The target is guanylate kinase from Entamoeba.

Target sequence: MGKYQVLVLFGPSGAGKSTIMHHLMEKFPGKFSFSISHTTRKPRGKEQNGVDYYFIEEEEMKKMIEEDKFIEHAHVHTAFYGTSKMEIERIANNNQIAILDIDLQGSRQIRGKVAAFFLFIAPPSMEILEQRLRSRGTETEEQVQVRLKNALIEMEGEKEADAVVVNNVFTEGYGKIDEIIEKNLF

Starting nanobody (numbered sequentially, not by an antibody scheme): EVQLVESGGGLVKPGGSLRLSCAASGFSIRYYELAWFRQAPGKEREFVSAISYTGGTDYVDSVKGRFTISRDNAKNSLYLQMNSLRAEDTAVYYCAARSPFTRDPFEGYYWGQGTLVTVSS

All structures and binding effects described here are computed predictions, not experimental measurements.

What does Ser28→Arg + Tyr32→Trp + Tyr53→His do to the starting nanobody?

Result: The combination is predicted to be beneficial and becomes the template, the design on which further edits are made. In CDR1, Tyr32 rested against target His22; the larger Trp32 keeps that contact, hydrogen-bonds to the histidine and also reaches target Thr19. Arg28 lies against target Glu26 as serine did, while CDR2 position 53 only grazes the target with either side chain. Trp32 is the likeliest contributor, though this mutant cannot separate the edits.

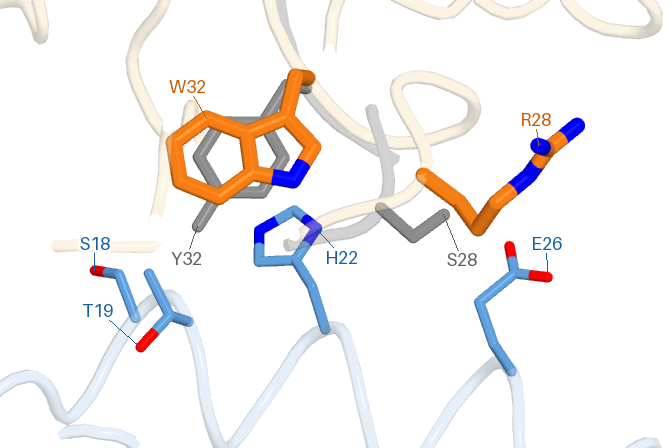
Tyr32→Trp and Ser28→Arg, with old side chains in gray, new ones in orange, and target Ser18, Thr19, His22 and Glu26 in blue. These views use one predicted model apiece and draw its polar contacts as dashes; the discussion ignores those that don't recur across predictions.

What happens with Thr102→Trp in CDR3?

Result: This edit is expected to reduce affinity sharply. Thr102 hydrogen-bonds through its backbone to target Tyr53, and the mutant has no reliable bound arrangement. Tryptophan has the same backbone groups, so its bulky ring system is the probable obstacle.

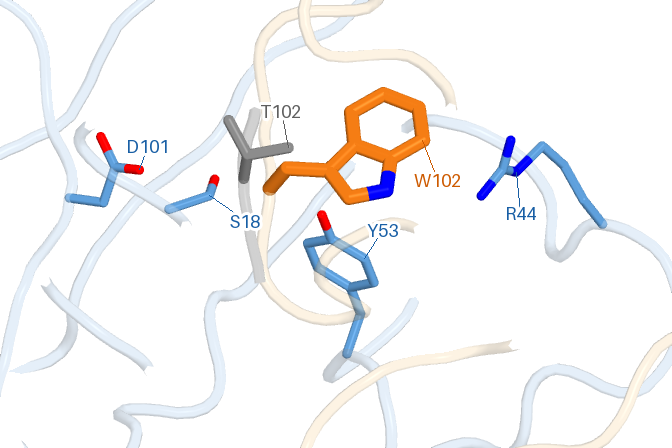
Thr102→Trp beside target Ser18, Arg44, Tyr53 and Asp101.

How does Tyr31→Phe in CDR1 compare with the template?

Result: It is predicted to be neutral, and Tyr31 stays. Both rings nestle against target His22, Met25 and Phe34, suggesting that the tyrosine hydroxyl adds little on this largely nonpolar patch.

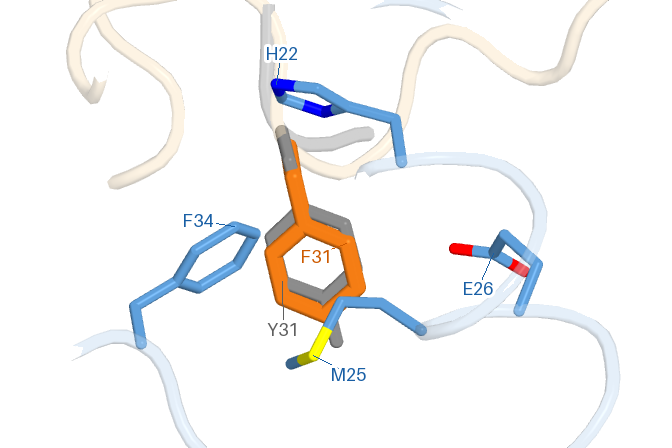
Tyr31→Phe with target His22, Met25, Glu26 and Phe34.

What comes of reversing a CDR1 charge with Glu33→Arg?

Result: Affinity is expected to stay about the same, so the edit is not kept. Glu33 has no lasting contact with the target, whereas arginine forms a salt bridge to target Asp52. The pairing may only repay the cost of shedding water and immobilizing a long side chain.

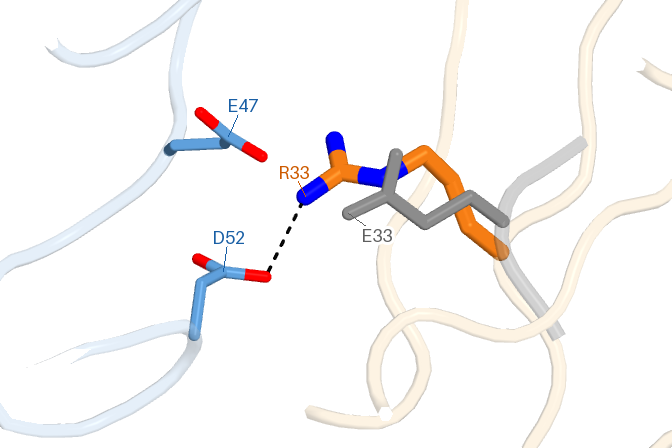
Glu33→Arg near target Glu47 and Asp52.

What is the effect of Phe106→Gly in CDR3?

Result: The prediction is neutral, and the template keeps Phe106. Phenylalanine leans on target Arg147, and its backbone hydrogen-bonds to target Arg136 and Arg147; glycine only brushes this area. Elsewhere, binder Tyr110 picks up target Thr19 while binder Tyr31 lets go of target His22. The ring at 106 appears dispensable.

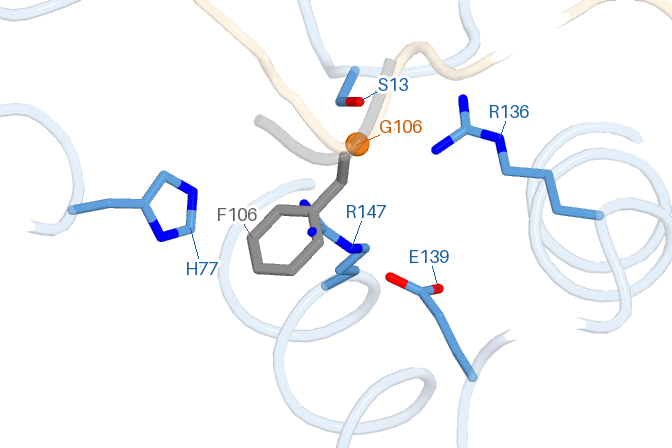
Phe106→Gly among target Ser13, His77, Arg136, Glu139 and Arg147.

How does Thr102→Ser fare?

Result: This mutant is predicted to be neutral and is not carried forward. Serine preserves the backbone hydrogen bond to target Tyr53. Taken with the tryptophan mutant, this suggests that the position suits a small residue but has no particular need for threonine's methyl group.

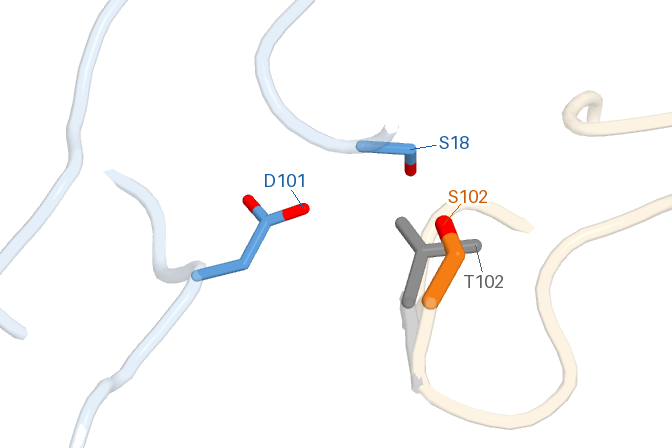
Thr102→Ser alongside target Ser18 and Asp101.

What about Phe101→Trp + Asp104→Gln + Glu107→Lys, all in CDR3?

Result: Together they are predicted to be strongly deleterious. In the template, Phe101 sits against target His22 and Phe34, Asp104 hydrogen-bonds to target Ser13, and Glu107 skims target Ser18 and Arg136. The mutant cannot be placed on the target with confidence. A larger ring could crowd its site, and lysine could repel Arg136, but no single edit can be blamed.

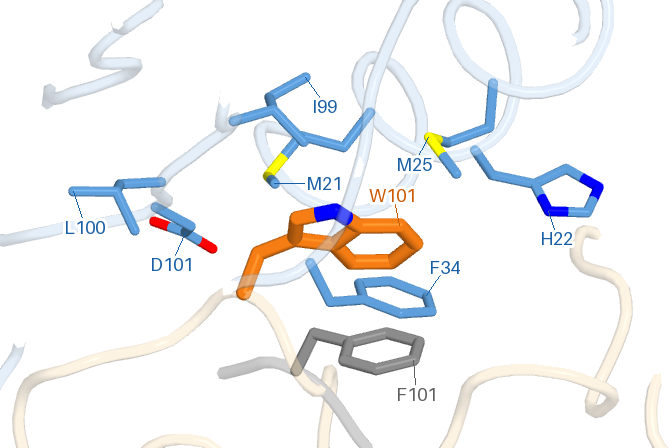
Phe101→Trp surrounded by target residues including Met21, His22, Met25 and Phe34.

What does Trp32→Leu do in CDR1?

Result: Leucine is expected to reduce affinity greatly. Trp32 covers target Thr19 and His22 and hydrogen-bonds to the latter, and without it no convincing complex emerges. Leucine is hydrophobic but offers neither a flat ring nor a side-chain hydrogen bond, so this target helix seems to need more than a greasy neighbor.

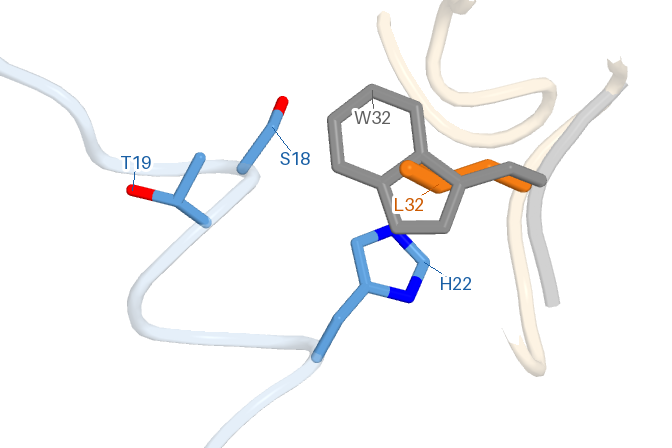
Trp32→Leu facing target Ser18, Thr19 and His22.

How does CDR3 respond to Arg98→Asp + Phe101→Ile + Arg103→Gln?

Result: The mutant is predicted to be highly deleterious. In the template, Arg98 sits near the like charge of target Arg44, Phe101 touches target His22 and Phe34, and Arg103 forms a salt bridge to target Glu72. Aspartate might have eased the repulsion, but the mutant has no dependable binding mode from which to judge any one edit.

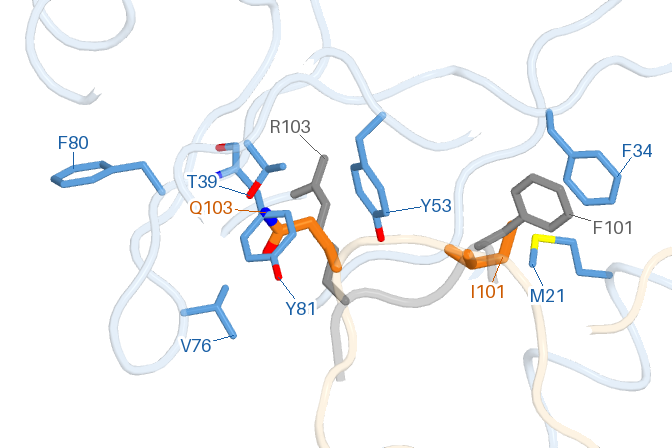
Arg103→Gln and Phe101→Ile, with the mutant laid onto the template's pose near target Met21, Phe34, Tyr53 and Tyr81.

What follows from Trp32→Arg + Asp58→Ser + Thr102→Val, one edit in each CDR?

Result: The set is expected to reduce affinity severely. The template uses Trp32 against target Thr19 and His22, Asp58 against target Lys46, and the Thr102 backbone against target Tyr53; where the mutant would sit is unclear. Losing Trp32 is a plausible cause given the leucine mutant, although the other edits may contribute.

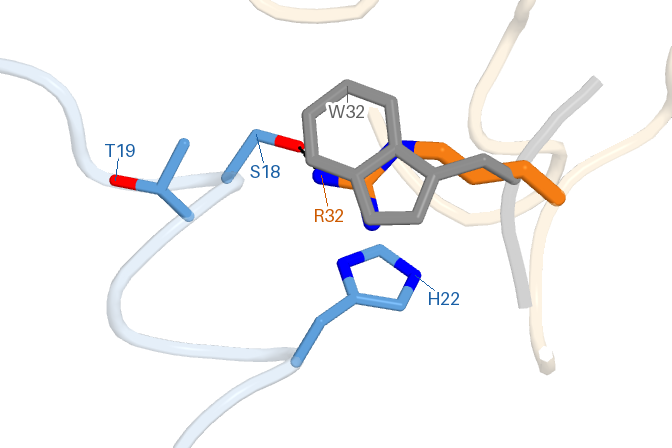
Trp32→Arg next to target Ser18, Thr19 and His22.

What changes with Pro105→Asn in CDR3?

Result: The edit is predicted to be neutral, and proline stays. Pro105 contacts target Val76 and His77, while asparagine gives up Val76 and adds a hydrogen bond to His77. Binder Glu1 and Tyr31 also lose touch with target Phe170 and His22, respectively, so gains and losses may cancel.

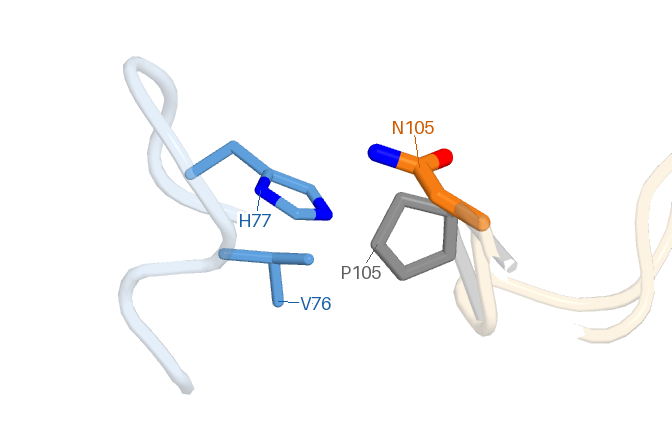
Pro105→Asn with target Val76 and His77.

Where does Trp32→Tyr + His53→Trp + Arg98→Lys land?

Result: This combination is predicted to be deleterious. Tyr32 still meets target His22 but lacks tryptophan's hydrogen bond and its reach to target Thr19. Position 53 remains at the fringe of the interface, and Lys98 keeps a positive charge near target Arg44. The contacts point toward position 32, though that edit is not isolated here.

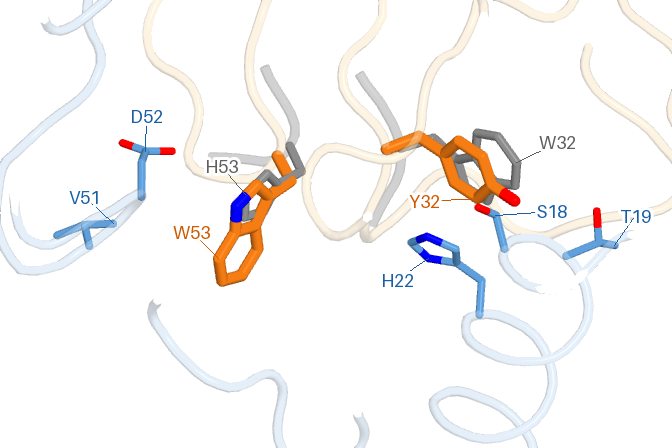
Trp32→Tyr and His53→Trp with target Ser18, Thr19, His22, Val51 and Asp52.

What does shortening a CDR3 side chain with Glu107→Asp do?

Result: No real change in affinity is expected, and Glu107 is retained. Glutamate only skirts target Ser18 and Arg136, whereas aspartate makes a hydrogen bond to the first and a salt bridge to the second. It also sits near the negative charge of target Asp101, which may offset both.

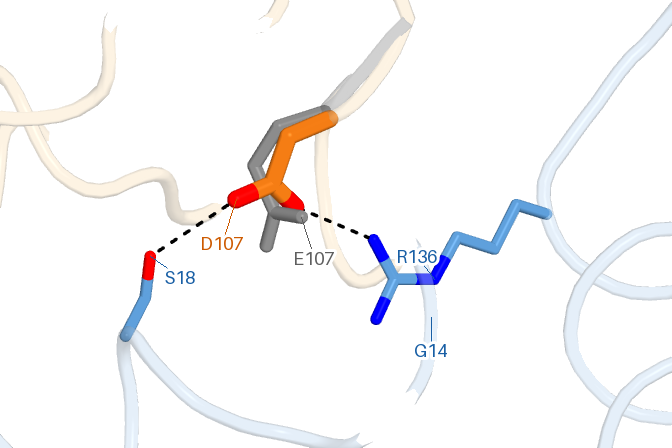
Glu107→Asp near target Gly14, Ser18 and Arg136.

How does Tyr31→Val turn out?

Result: Valine is predicted to be strongly deleterious. Tyr31 spans target His22, Met25 and Phe34, and the mutant finds no well-defined place on the target. Since phenylalanine is tolerated, the likely requirement is a broad ring, which short, branched valine cannot mimic.

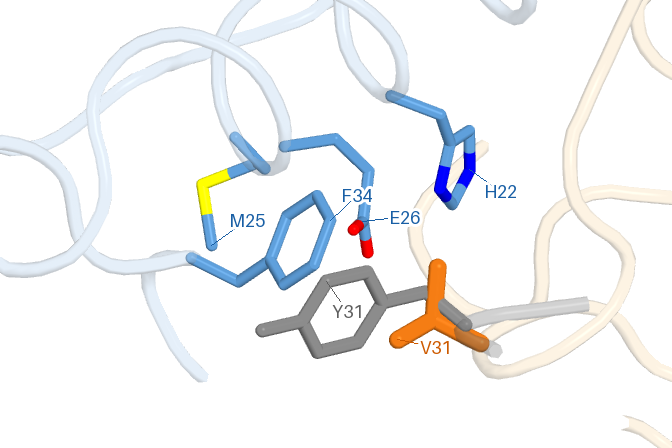
Tyr31→Val opposite target His22, Met25, Glu26 and Phe34.

What does Arg103→Gln do on its own?

Result: It is expected to enhance affinity, and this mutant becomes the template. Arginine paired with target Glu72, hydrogen-bonded to target Ser37 and Thr83, and lay against target Tyr81. With glutamine the nanobody shifts position. Gln103 keeps a bond to Ser37, hydrogen-bonds to the backbones of target Ser35 and Asp101, and tucks against target Leu100 and Ile102, while its own backbone pairs with that of Asp101.

Binder Thr102 now bonds to the Asp101 backbone too, and binder Val2 and Gly26 gain contacts with target Thr19 and Tyr174, respectively. In exchange, binder Tyr31 and Phe101 leave target His22, and Tyr31 also leaves target Met25. An amide, able to both donate and accept hydrogen bonds, seems well matched to this exposed backbone. The earlier triple mutant containing this edit therefore probably suffered from its other edits or their combination.

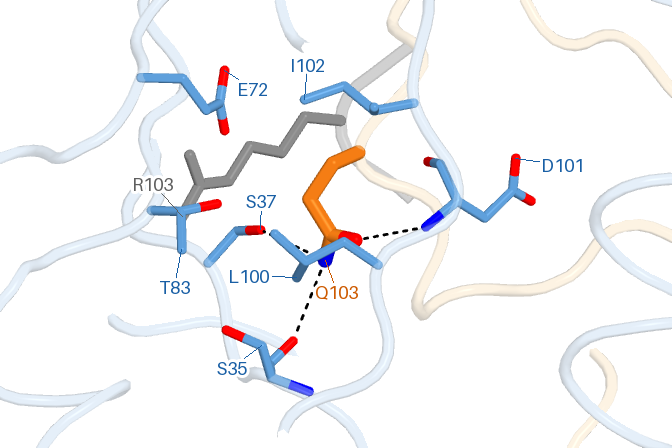
Arg103→Gln, with the earlier binder laid onto the mutant's pose among target Ser35, Ser37, Glu72, Asp101 and Ile102.

What happens with Ser99→Asn in CDR3?

Result: Asparagine is predicted to be beneficial and joins the template. Ser99 engaged only target His22, while the longer Asn99 hydrogen-bonds to target Ser18, His22 and Asp101. Binder Phe101 also gains target Met21, and binder Glu33 no longer sits close to the like charge of target Glu47, though the bond from Gly26 to target Tyr174 goes. Bridging the target's helix and strand with one amide plausibly explains the gain.

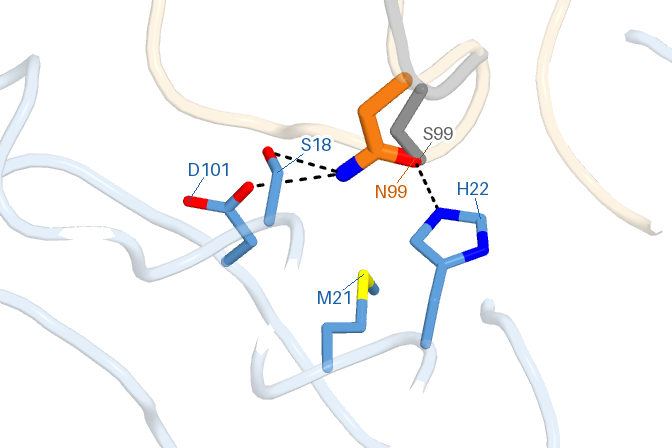
Ser99→Asn with target Ser18, Met21, His22 and Asp101.

How does Phe101→Leu compare with this template?

Result: The edit is expected to reduce affinity by a wide margin. Phe101 lies against target Met21 and Phe34, and the leucine mutant yields no trustworthy complex. Methionine and phenylalanine both make good partners for an aromatic ring, whose shape and reach leucine probably cannot supply.

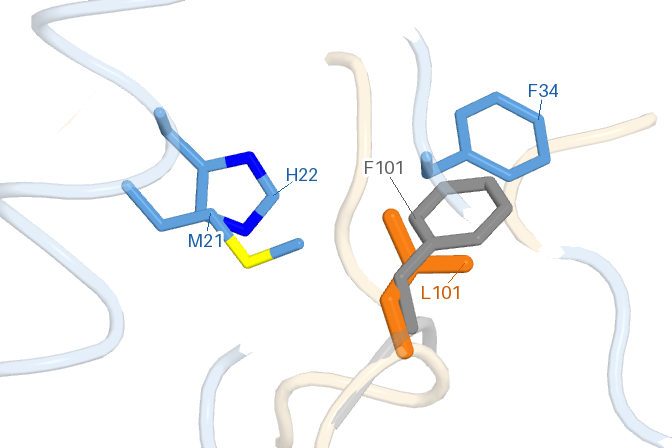
Phe101→Leu beside target Met21, His22 and Phe34.

What is the effect of Gln103→Trp?

Result: Tryptophan is predicted to be deleterious, so glutamine stays. Trp103 presses against target Ser37, Tyr53, Asp101 and Ile102 and retains the backbone pairing, but loses glutamine's side-chain hydrogen bonds. Binder Thr102 also loses its bond to the Asp101 backbone. New contacts from binder Phe106 and Glu107 apparently do not compensate, suggesting that well-placed polar groups matter more here than bulk.

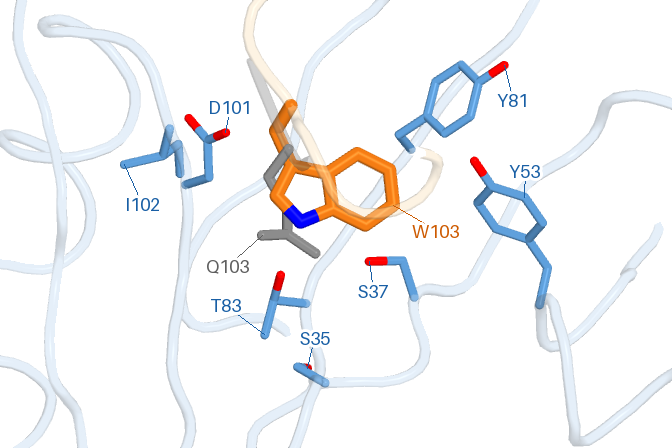
Gln103→Trp among target Ser35, Ser37, Tyr53, Asp101 and Ile102.

The best design overall carries Ser28→Arg + Tyr32→Trp + Tyr53→His + Ser99→Asn + Arg103→Gln. Together these edits are expected to enhance affinity greatly over the start, with moderate confidence in the modelled interface.

Final sequence: EVQLVESGGGLVKPGGSLRLSCAASGFRIRYWELAWFRQAPGKEREFVSAISHTGGTDYVDSVKGRFTISRDNAKNSLYLQMNSLRAEDTAVYYCAARNPFTQDPFEGYYWGQGTLVTVSS

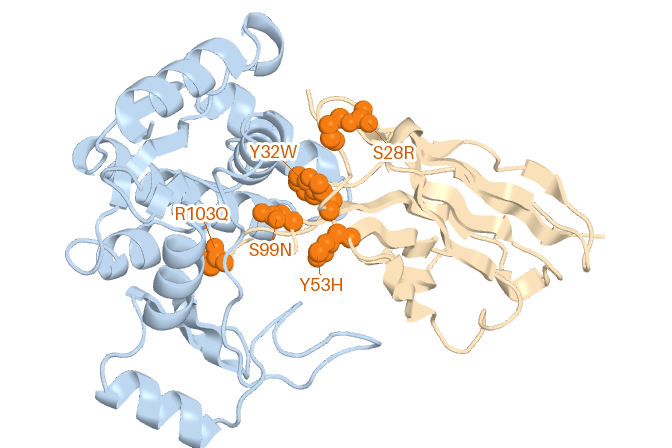
The whole final complex, with the target in pale blue, the binder in pale orange and side chains that differ from the start as orange spheres.

The predictions favor a binder that brings aromatic rings to the target's helix around Thr19, Met21 and His22 and to nearby target Phe34. That means tyrosine or phenylalanine at binder position 31, tryptophan at 32 and phenylalanine at 101. Around target Asp101 they favor modest polar side chains: asparagine at 99, glutamine at 103, and a small residue such as threonine at 102. Salt bridges complete the final model, from binder Arg30 to target Glu26 and from binder Asp104 and Glu107 to target Lys17, although no mutant isolates their value.

The predictions argue against aliphatic replacements for those rings and against tryptophan at 102 or 103. Binder positions 33, 105, 106 and 107 look more forgiving, at least before the nanobody shifts, and an extra hydrogen bond or salt bridge in such places is not by itself expected to enhance affinity.